# Flavodoxin and a three-residue-deep question: reading a minibinder's mutations

The target is flavodoxin from Tateyamaria.

Target sequence: MPITPRPAIFCFSKTGHSRRVADAFACRTGADIVQIEVERYRFPLLWIARAIWDVGRKAAPPLLTGNIVPAQRPWIVAAGPVWANEPAPPLRSVLAGLATLEAPVGVLLTCGRSKEQSNSFATCETVLGRPLAACVSIPNDIEDTEDMDVLLSAFASAMTGRSSLGAA

Starting minibinder sequence: MSELEKEIREVAERLMKENPGASAVEIAVAAGLEIYKRKGMRFKAQIDSRVLKNPDLSPEEKIDIIVKQIAKQIENGSSAIRLPF

In silico complex, binder last:
């Protein structure tokens, strides 16, 4: 009996925005969500200083969730926030771990600013070491709106190869 | 206006005729996606939420602005992604 493994989403979220968007994407695609945890960011208030330091150093911190990387996934998405016009440091760690895999990799970023994400996509591709299969950014102020749904549907279509407007 | 922007606009115009119930955002994003696929490019979408949520913009105005944003994103990012060989 042939079993097709589900796609996977590796999601880092500190304030909840990225997780909510990742959940909506998972519902559309049937992907498994793997929540990424980082020991350096577990402590109240201290995590902020560590995050600022890591952003400045372009660090890829060790992940608590371990090294579980799906062996046979049709595609993988790294999801997380943009900090200071860069992907948050845990996304660097995820993407570096994905660099050794052959599966197509997409990136789903969330941001507080409505305009600027171009450097974040380029950074993600640099860390991955190959082109992203697709990438999209979701501003926080369109979460749970029809506009978010349109962008997620187009992103899902790009990752799966299906039409975003359906069979019209 | 770039050549890429013109191509996306042409697809958007066709999609509007084919999908009269679709929203401006749906049309613009789908047009961009079709052009990405046609040219063998990787899909990238970064759209200004203030345009998306602006009640003073007509559907045609939203499409025009979003198409410009998508074309600019492709133009700014494409050369950085291409492999040197």
């Amino acid at each position: 009996m042939p079993i097709t493994p589900r796609p996977a989403i590796f999601c880092f979220s500190k304030t909840g925005h990225s997780r909510r968007v990742a959940d909506a994407f998972a519902c559309r695609t049937g992907a498994d969500i793997v929540q990424i945890e980082v020991e350096r960011y577990r402590f109240p208030l201290l995590w902020i200083a560590r995050a600022i330091w890591d952003v400045g150093r372009k660090a890829a911190p060790p992940l608590l969730t371990g090294n579980i990387v799906p062996a046979q996934r049709p595609w993988i998405v790294a999801a997380g926030p943009v900090w200071a016009n860069e992907p948050a440091p845990p996304l660097r760690s995820v993407l570096a771990g994905l660099a050794t895999l052959e599966a197509p990799v997409g990136v789903l970023l969330t941001c507080g600013r409505s305009k600027e994400q171009s450097n974040s996509f380029a950074t993600c591709e640099t860390v991955l070491g190959r082109p992203l299969a697709a990438c999209v950014s979701i501003p926080n102020d369109i979460e749970d709106t029809e506009d978010m749904d349109v962008l997620l549907s187009a992103f899902a279509s790009a990752m799966t190869g299906r039409s975003s407007l359906g069979a019209a | 206006m770039s050549e890429l922007e013109k191509e996306i606009r042409e697809v958007a115009e066709r999609l509007m005729k084919e999908n009269p119930g679709a929203s401006a955002v749906e049309i613009a994003v789908a047009a961009g996606l079709e052009i990405y696929k046609r040219k063998g490019m990787r899909f990238k979408a970064q759209i200004d939420s203030r345009v998306l949520k602006n009640p003073d913009l007509s559907p045609e105005e939203k499409i025009d602005i979003i198409v410009k944003q998508i074309a600019k994103q492709i133009e700014n990012g494409s050369s950085a992604i291409r492999l040197p060989f």

Nobody has measured binding here; every structure and every effect described below comes out of a structure prediction model.

## p.Ser49Lys/p.Arg50Lys

One would expect the p.Ser49Lys/p.Arg50Lys mutant, compared with the parent, to bind the target much more weakly. The parent is unchanged. Both residues sit at the start of the binder's third helix. In the parent, Ser49 packs against target Pro139 and hydrogen-bonds to target Asp141, while Arg50 lies near target Lys115, a like charge. The model finds no reliable placement for the mutant, so its new contacts cannot be read. Position 50 stays positive, so the long lysine replacing compact Ser49 may be the larger problem, but the pair is not separated.

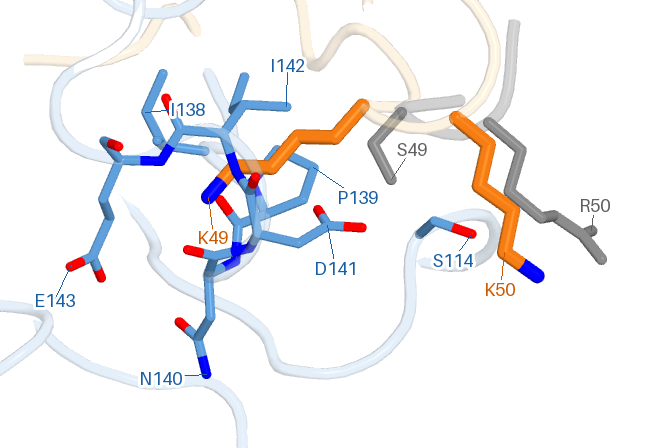
Close-up of p.Ser49Lys/p.Arg50Lys laid onto the parent's pose, with the old side chains gray, the new ones orange and target residues, including Pro139 and Asp141, blue. These views use one predicted model apiece and draw its polar contacts as dashes; the text counts only contacts that most of the models share.

## p.Leu15Ala/p.Asn19Arg/p.Arg50Gln

Next, the p.Leu15Ala/p.Asn19Arg/p.Arg50Gln mutant. Predicted call: reduces binding. The parent stays. Leu15, in the first helix, packs on target Leu165; Ala15 makes no steady contact. Residue 19, in the loop that follows, only grazes Leu165 either way, and Gln50 touches nothing steadily. Losing a greasy contact with Leu165 probably contributes, though the three mutations arrive together.

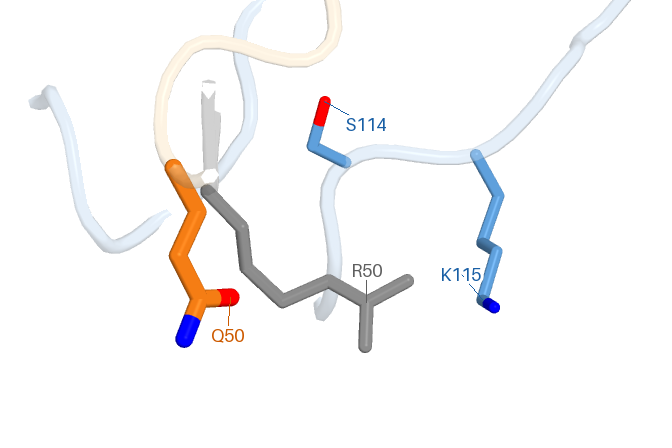
Close-up of p.Arg50Gln, with target Ser114 and Lys115 drawn.

## p.Phe43Leu

In silico, p.Phe43Leu should leave affinity for the target about where it was, and the parent is kept. Phe43 lies in the loop between the second and third helices. It packs on target Ala134, Ala154, Phe155 and Ala158, and its backbone hydrogen-bonds with that of Cys135. Leu43 merely brushes Ala133 and Ala158. The pose shifts: Leu33 gains Ser157 and Gln46 gains Phe121, while Val25 loses Val150 and Arg42 loses Leu132. The new contacts may offset the smaller side chain's losses.

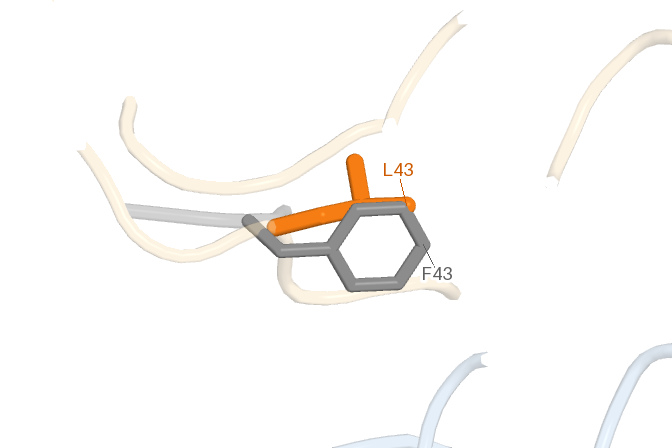
Close-up of p.Phe43Leu, with the old binder laid onto the new pose and no target residue close enough to be drawn.

## p.Lys37Gln/p.Ala45Ser/p.Ser49Asn

Predicted binding after p.Lys37Gln/p.Ala45Ser/p.Ser49Asn is far worse than that of the parent, which carries on. Lys37, late in the second helix, uses its side chain to hydrogen-bond to the backbone of target Arg162. Ala45, in the loop, pairs backbone to backbone with Cys135 and Ser137 and packs on Val136. Ser49 holds Pro139 and Asp141 as before. The mutant has no trustworthy pose. Serine's polarity suits Val136 less well than alanine does, which may matter, but any of the three could be responsible.

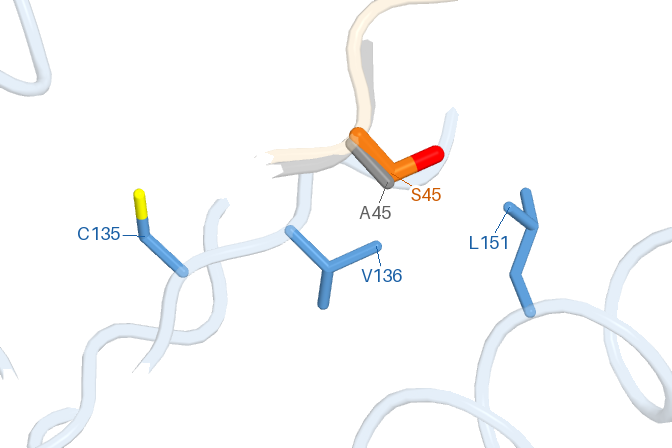
Close-up of p.Ala45Ser, with target Cys135, Val136 and Leu151 drawn.

## p.Ala45Asp/p.Arg50Trp

One would expect the p.Ala45Asp/p.Arg50Trp mutant to bind far more weakly than the parent, which is retained. Ala45 is the small loop residue facing Val136; Arg50 is the helix residue near Lys115. Again the model commits to no dependable pose. A negative charge beside Val136 is a plausible cause, yet the bulky tryptophan cannot be excluded.

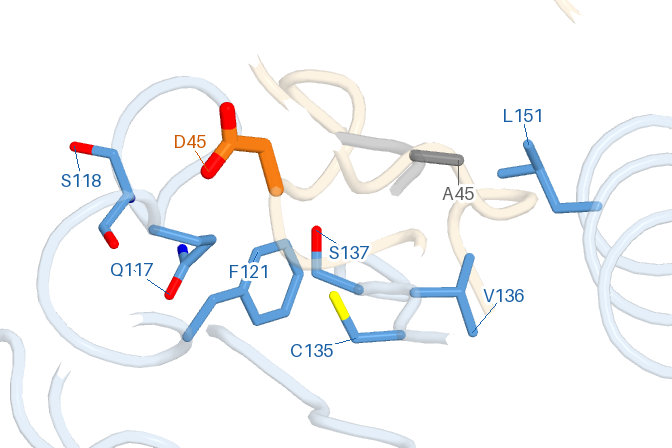
Close-up of p.Ala45Asp laid onto the parent's pose, with target residues including Cys135, Val136 and Ser137 drawn.

## p.Glu26Leu/p.Leu33Met/p.Ala45Gly

The p.Glu26Leu/p.Leu33Met/p.Ala45Gly mutant follows. Predicted call: strongly reduces binding. The parent stands. Glu26 and Leu33 are in the second helix, where they pack on target Val150 and Ala158 respectively, and Ala45 is in the loop. No placement is reliable enough to show what replaces those contacts. Glycine makes a chain more flexible, which could unsettle the backbone pairing at 45, but this mutant does not isolate that effect.

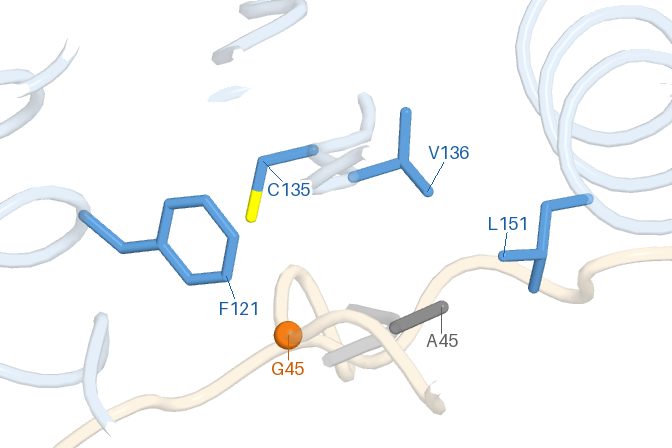
Close-up of p.Ala45Gly laid onto the parent's pose, with target Phe121, Cys135, Val136 and Leu151 drawn.

## p.Arg50Glu

In silico, p.Arg50Glu should lower affinity for the target, so the parent remains. This is a single mutation. Arg50 sits close to the like-charged target Lys115, so a glutamate might look like an improvement. Instead, Glu50 forms no steady contact, and Arg42 loses its packing on Leu132. That lost contact is the only visible clue; the contacts do not fully explain the drop.

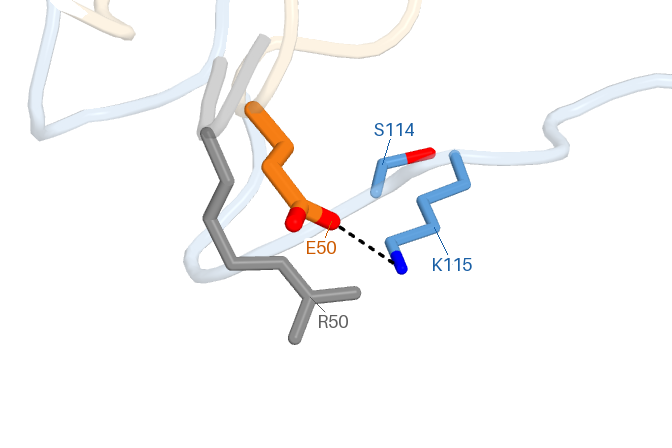
Close-up of p.Arg50Glu, with target Ser114 and Lys115 drawn.

## p.Val25Leu/p.Arg42His/p.Ala45Glu

Predicted binding after p.Val25Leu/p.Arg42His/p.Ala45Glu is far worse than that of the parent, which is not replaced. Val25, in the second helix, packs on target Val150; Arg42, in the loop, packs on Leu132 and Ala133; Ala45 pairs with Cys135 and Ser137. The mutant yields no pose to trust. A charged glutamate near Val136 is a likely liability, with the other two changes as possible accomplices.

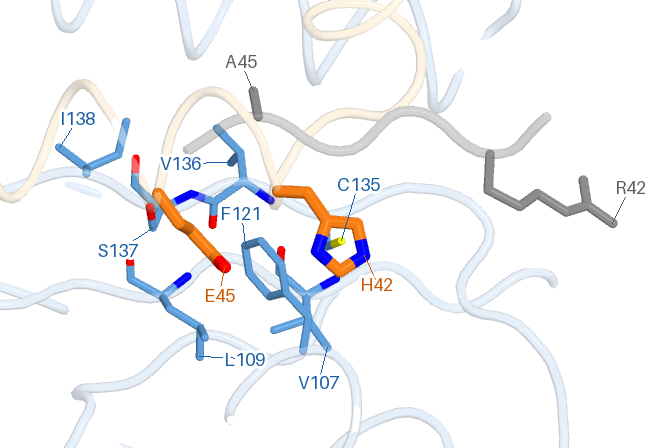
Close-up of p.Ala45Glu/p.Arg42His laid onto the parent's pose, with target residues including Cys135, Val136 and Ser137 drawn.

## p.Leu52Ile

One would expect the p.Leu52Ile mutant to bind the target more tightly than the parent; it becomes the new parent. Leu52, in the third helix, packs on target Ile142 and Asp147, and Ile52 keeps only Ile142. The pose shifts, however. Tyr36 now packs on Ala158 and its side chain hydrogen-bonds to that residue's backbone, while Val25 reaches Asp147. In exchange, Ala30 loses Leu165, Arg42 loses Leu132 and Phe43 loses Phe155. The gain probably comes from this resettling, since the local contact shrinks.

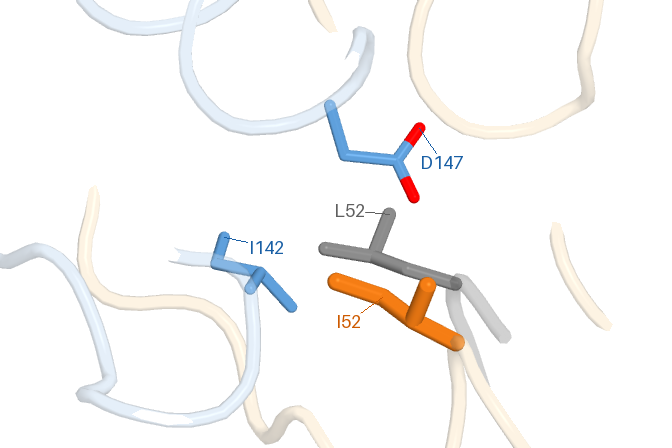
Close-up of p.Leu52Ile, with target Ile142 and Asp147 drawn.

## p.Leu33Arg/p.Asp48Lys

Now the p.Leu33Arg/p.Asp48Lys mutant. Predicted call: sharply reduces binding. The Ile52 parent stays. Leu33 packs on target Ala154 from the second helix, and Asp48, at the end of the loop, skims Ser114 and Lys115. The mutant's pose is too uncertain to read. Both mutations add positive charge in unpromising places, one against an alanine and one near a lysine, but their shares cannot be divided.

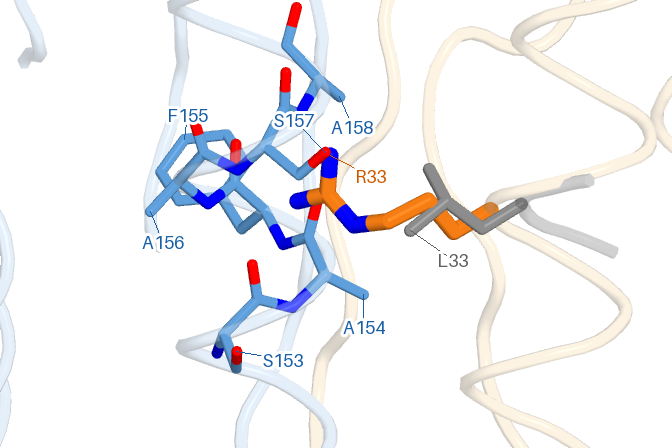
Close-up of p.Leu33Arg laid onto the parent's pose, with target residues including Ala154 and Ala158 drawn.

## p.Asp48Gly/p.Ala80Ile

In silico, p.Asp48Gly/p.Ala80Ile should lower affinity for the target considerably, and the parent is kept. Asp48 skims Ser114 and Lys115; Gly48 instead skims Ser137 and Leu151, in a different overall pose. Residue 80, in a loop near the binder's end, has no steady target contact before or after. Glycine's flexibility and its missing charge may both matter at 48, though a contribution from Ile80 remains possible.

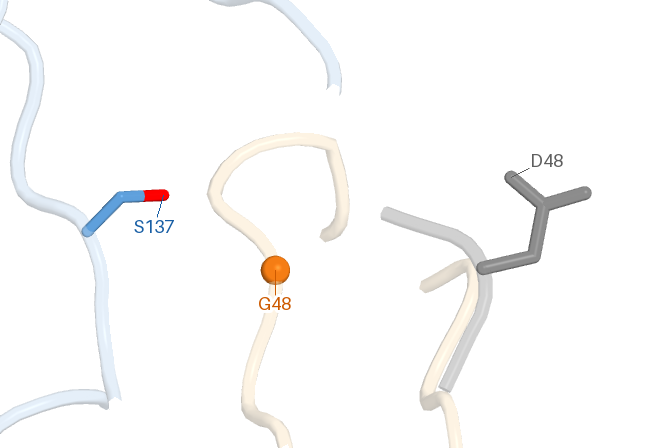
Close-up of p.Asp48Gly, with the old binder laid onto the new pose and target Ser137 drawn.

## p.Tyr36Phe

Predicted binding after p.Tyr36Phe is far worse than that of the parent, which stays in place. In the second helix, Tyr36 packs on target Ala158 and hydrogen-bonds to its backbone. Phe36 has no hydroxyl to make that bond, and it loses steady contact altogether. This mutation stands alone, so the effect belongs to it, although its size seems more than one hydrogen bond would explain.

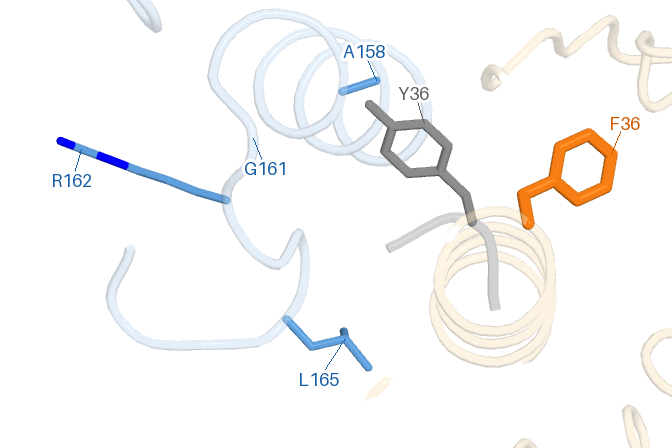
Close-up of p.Tyr36Phe, with target Ala158, Gly161, Arg162 and Leu165 drawn.

## p.Lys44Trp/p.Gln46Tyr

One would expect the p.Lys44Trp/p.Gln46Tyr mutant to bind much more weakly than the parent, which is unchanged. In the loop, Lys44 forms a salt bridge with target Glu125 and packs on Cys135, while Gln46 packs on Phe121. Trp44 covers Ser118, Phe121 and Cys135, and Tyr46 moves to Lys115. Arg42 takes over the salt bridge with Glu125 but leaves Pro131, and Leu33 gains Ala158. Meanwhile Ser49 loses Pro139 and Lys53 loses Asp141. Two bulky aromatics may be displacing the third helix from its contacts.

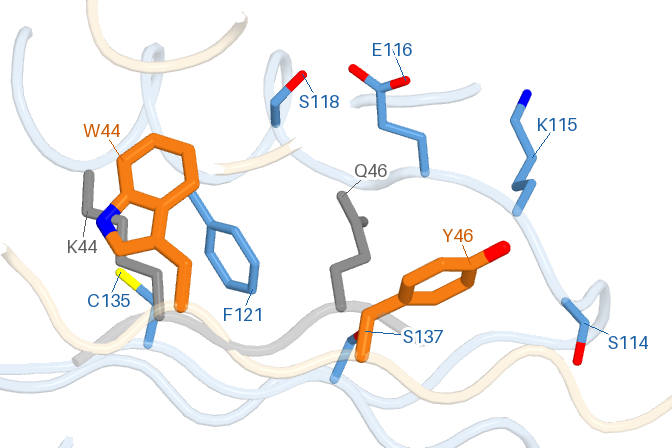
Close-up of p.Gln46Tyr/p.Lys44Trp, with target residues including Lys115, Phe121 and Cys135 drawn.

## p.Gln46Asn

Next comes the p.Gln46Asn mutant. Predicted call: does next to nothing to binding. The parent keeps Gln46. Asn46 still packs on target Phe121, adds Gln117 and hydrogen-bonds to Ser137, and Ile52 regains Asp147. These extra contacts bring no predicted benefit, and nothing in them says why.

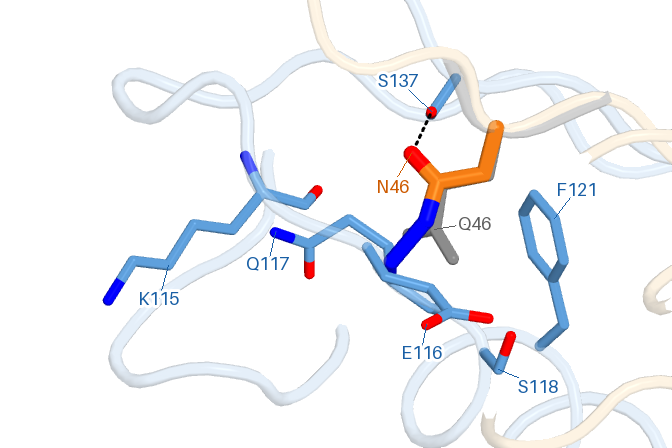
Close-up of p.Gln46Asn, with target residues including Gln117, Phe121 and Ser137 drawn.

## p.Lys44Arg/p.Ala45Leu

In silico, p.Lys44Arg/p.Ala45Leu should raise affinity for the target, and this mutant becomes the parent. Arg44 keeps both the salt bridge with Glu125 and the packing on Cys135. Leu45 keeps the backbone hydrogen bonds with Cys135 and Ser137 and adds packing on Val136 and Leu151. Phe43 gains Ala134 and Phe155, and Ile52 gains Asp147; Tyr36 lets go of Ala158, and Gln46 of Phe121. A greasy side chain matches Val136 and Leu151, a reasonable source of the gain, but Arg44 may share in it.

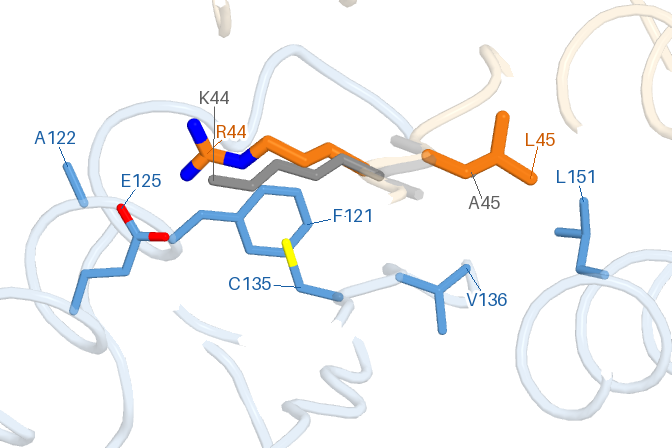
Close-up of p.Ala45Leu/p.Lys44Arg, with target residues including Glu125, Val136 and Leu151 drawn.

## p.Lys37Arg/p.Leu45Ala/p.Gln46Ser

Predicted binding after p.Lys37Arg/p.Leu45Ala/p.Gln46Ser is better than that of the parent, and all three mutations are carried forward. Arg37 keeps the hydrogen bond to target Ser157. Ala45 gives up Val136 and Leu151 but retains its backbone pairing. Ser46 still packs on Glu116 and Gln117 and bonds to the latter's backbone, while adding Phe121 and a hydrogen bond to Ser137. Elsewhere Tyr36 regains Ala158, Lys53 regains Asp141, and Phe43 trades Ala134 and Phe155 for Val136; Ile47 loses Leu151. The small, polar serine seems well matched to Ser137, though the trio is not separated.

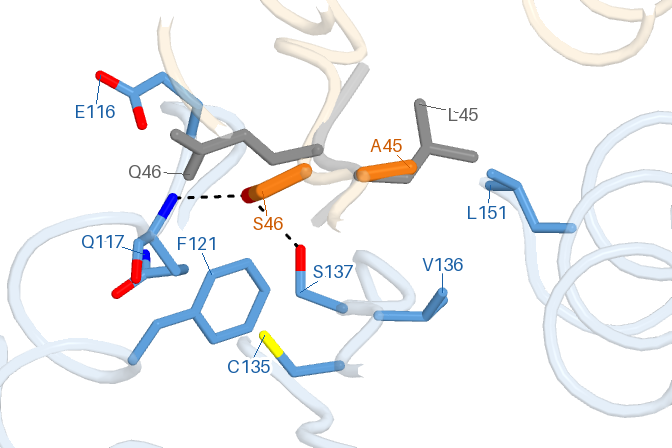
Close-up of p.Gln46Ser/p.Leu45Ala, with target residues including Gln117, Val136 and Ser137 drawn.

## The best design

That mutant is the overall best, predicted to bind far better than the starting design. It differs from the start by p.Lys37Arg, p.Lys44Arg, p.Gln46Ser and p.Leu52Ile.

Final minibinder sequence: MSELEKEIREVAERLMKENPGASAVEIAVAAGLEIYRRKGMRFRASIDSRVIKNPDLSPEEKIDIIVKQIAKQIENGSSAIRLPF

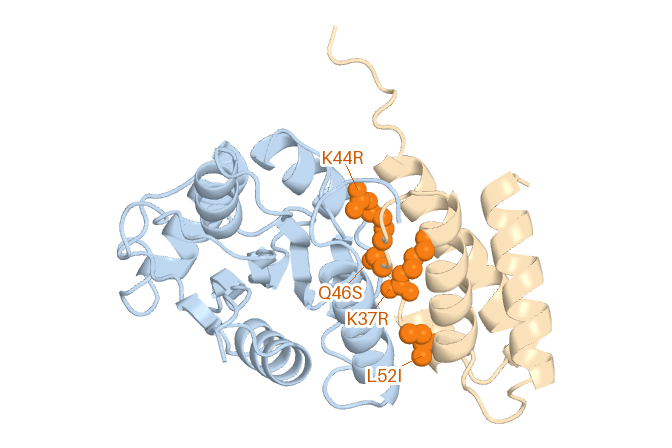
The whole final complex, with the target pale blue, the binder pale orange and the side chains that differ from the start shown as orange spheres.

## What this target wants from a binder

The predictions favor a loop, residues 42 to 48, that pairs with the target's 135 to 137 stretch. Position 45 works as alanine, and leucine is tolerated; serine, glycine, aspartate and glutamate appear only in failing combinations, so polar or charged groups there look risky rather than proven harmful. Position 44 favors a positive charge facing Glu125. Position 46 favors a small polar residue: serine sits in the best design and asparagine is neutral, while tyrosine fails alongside Trp44. Phe43 is replaceable by leucine at little predicted cost.

On the second helix, Val25 and Val29 offer greasy surface to Val150, and Leu33 does the same for Ala154. Tyr36 deserves protection: removing its hydroxyl is costly on its own, even though its contact with Ala158 comes and goes between designs. A positive residue at 37 can reach Ser157.

On the third helix, the predictions favor isoleucine at 52 against Ile142, and a small Ser49 beside Pro139 and Asp141. Keep Arg50: glutamate alone is worse despite nearby Lys115, and in the best design the arginine hydrogen-bonds to Ser114. Asp48, close to Lys115, is also best left alone, though its replacements were never tested singly.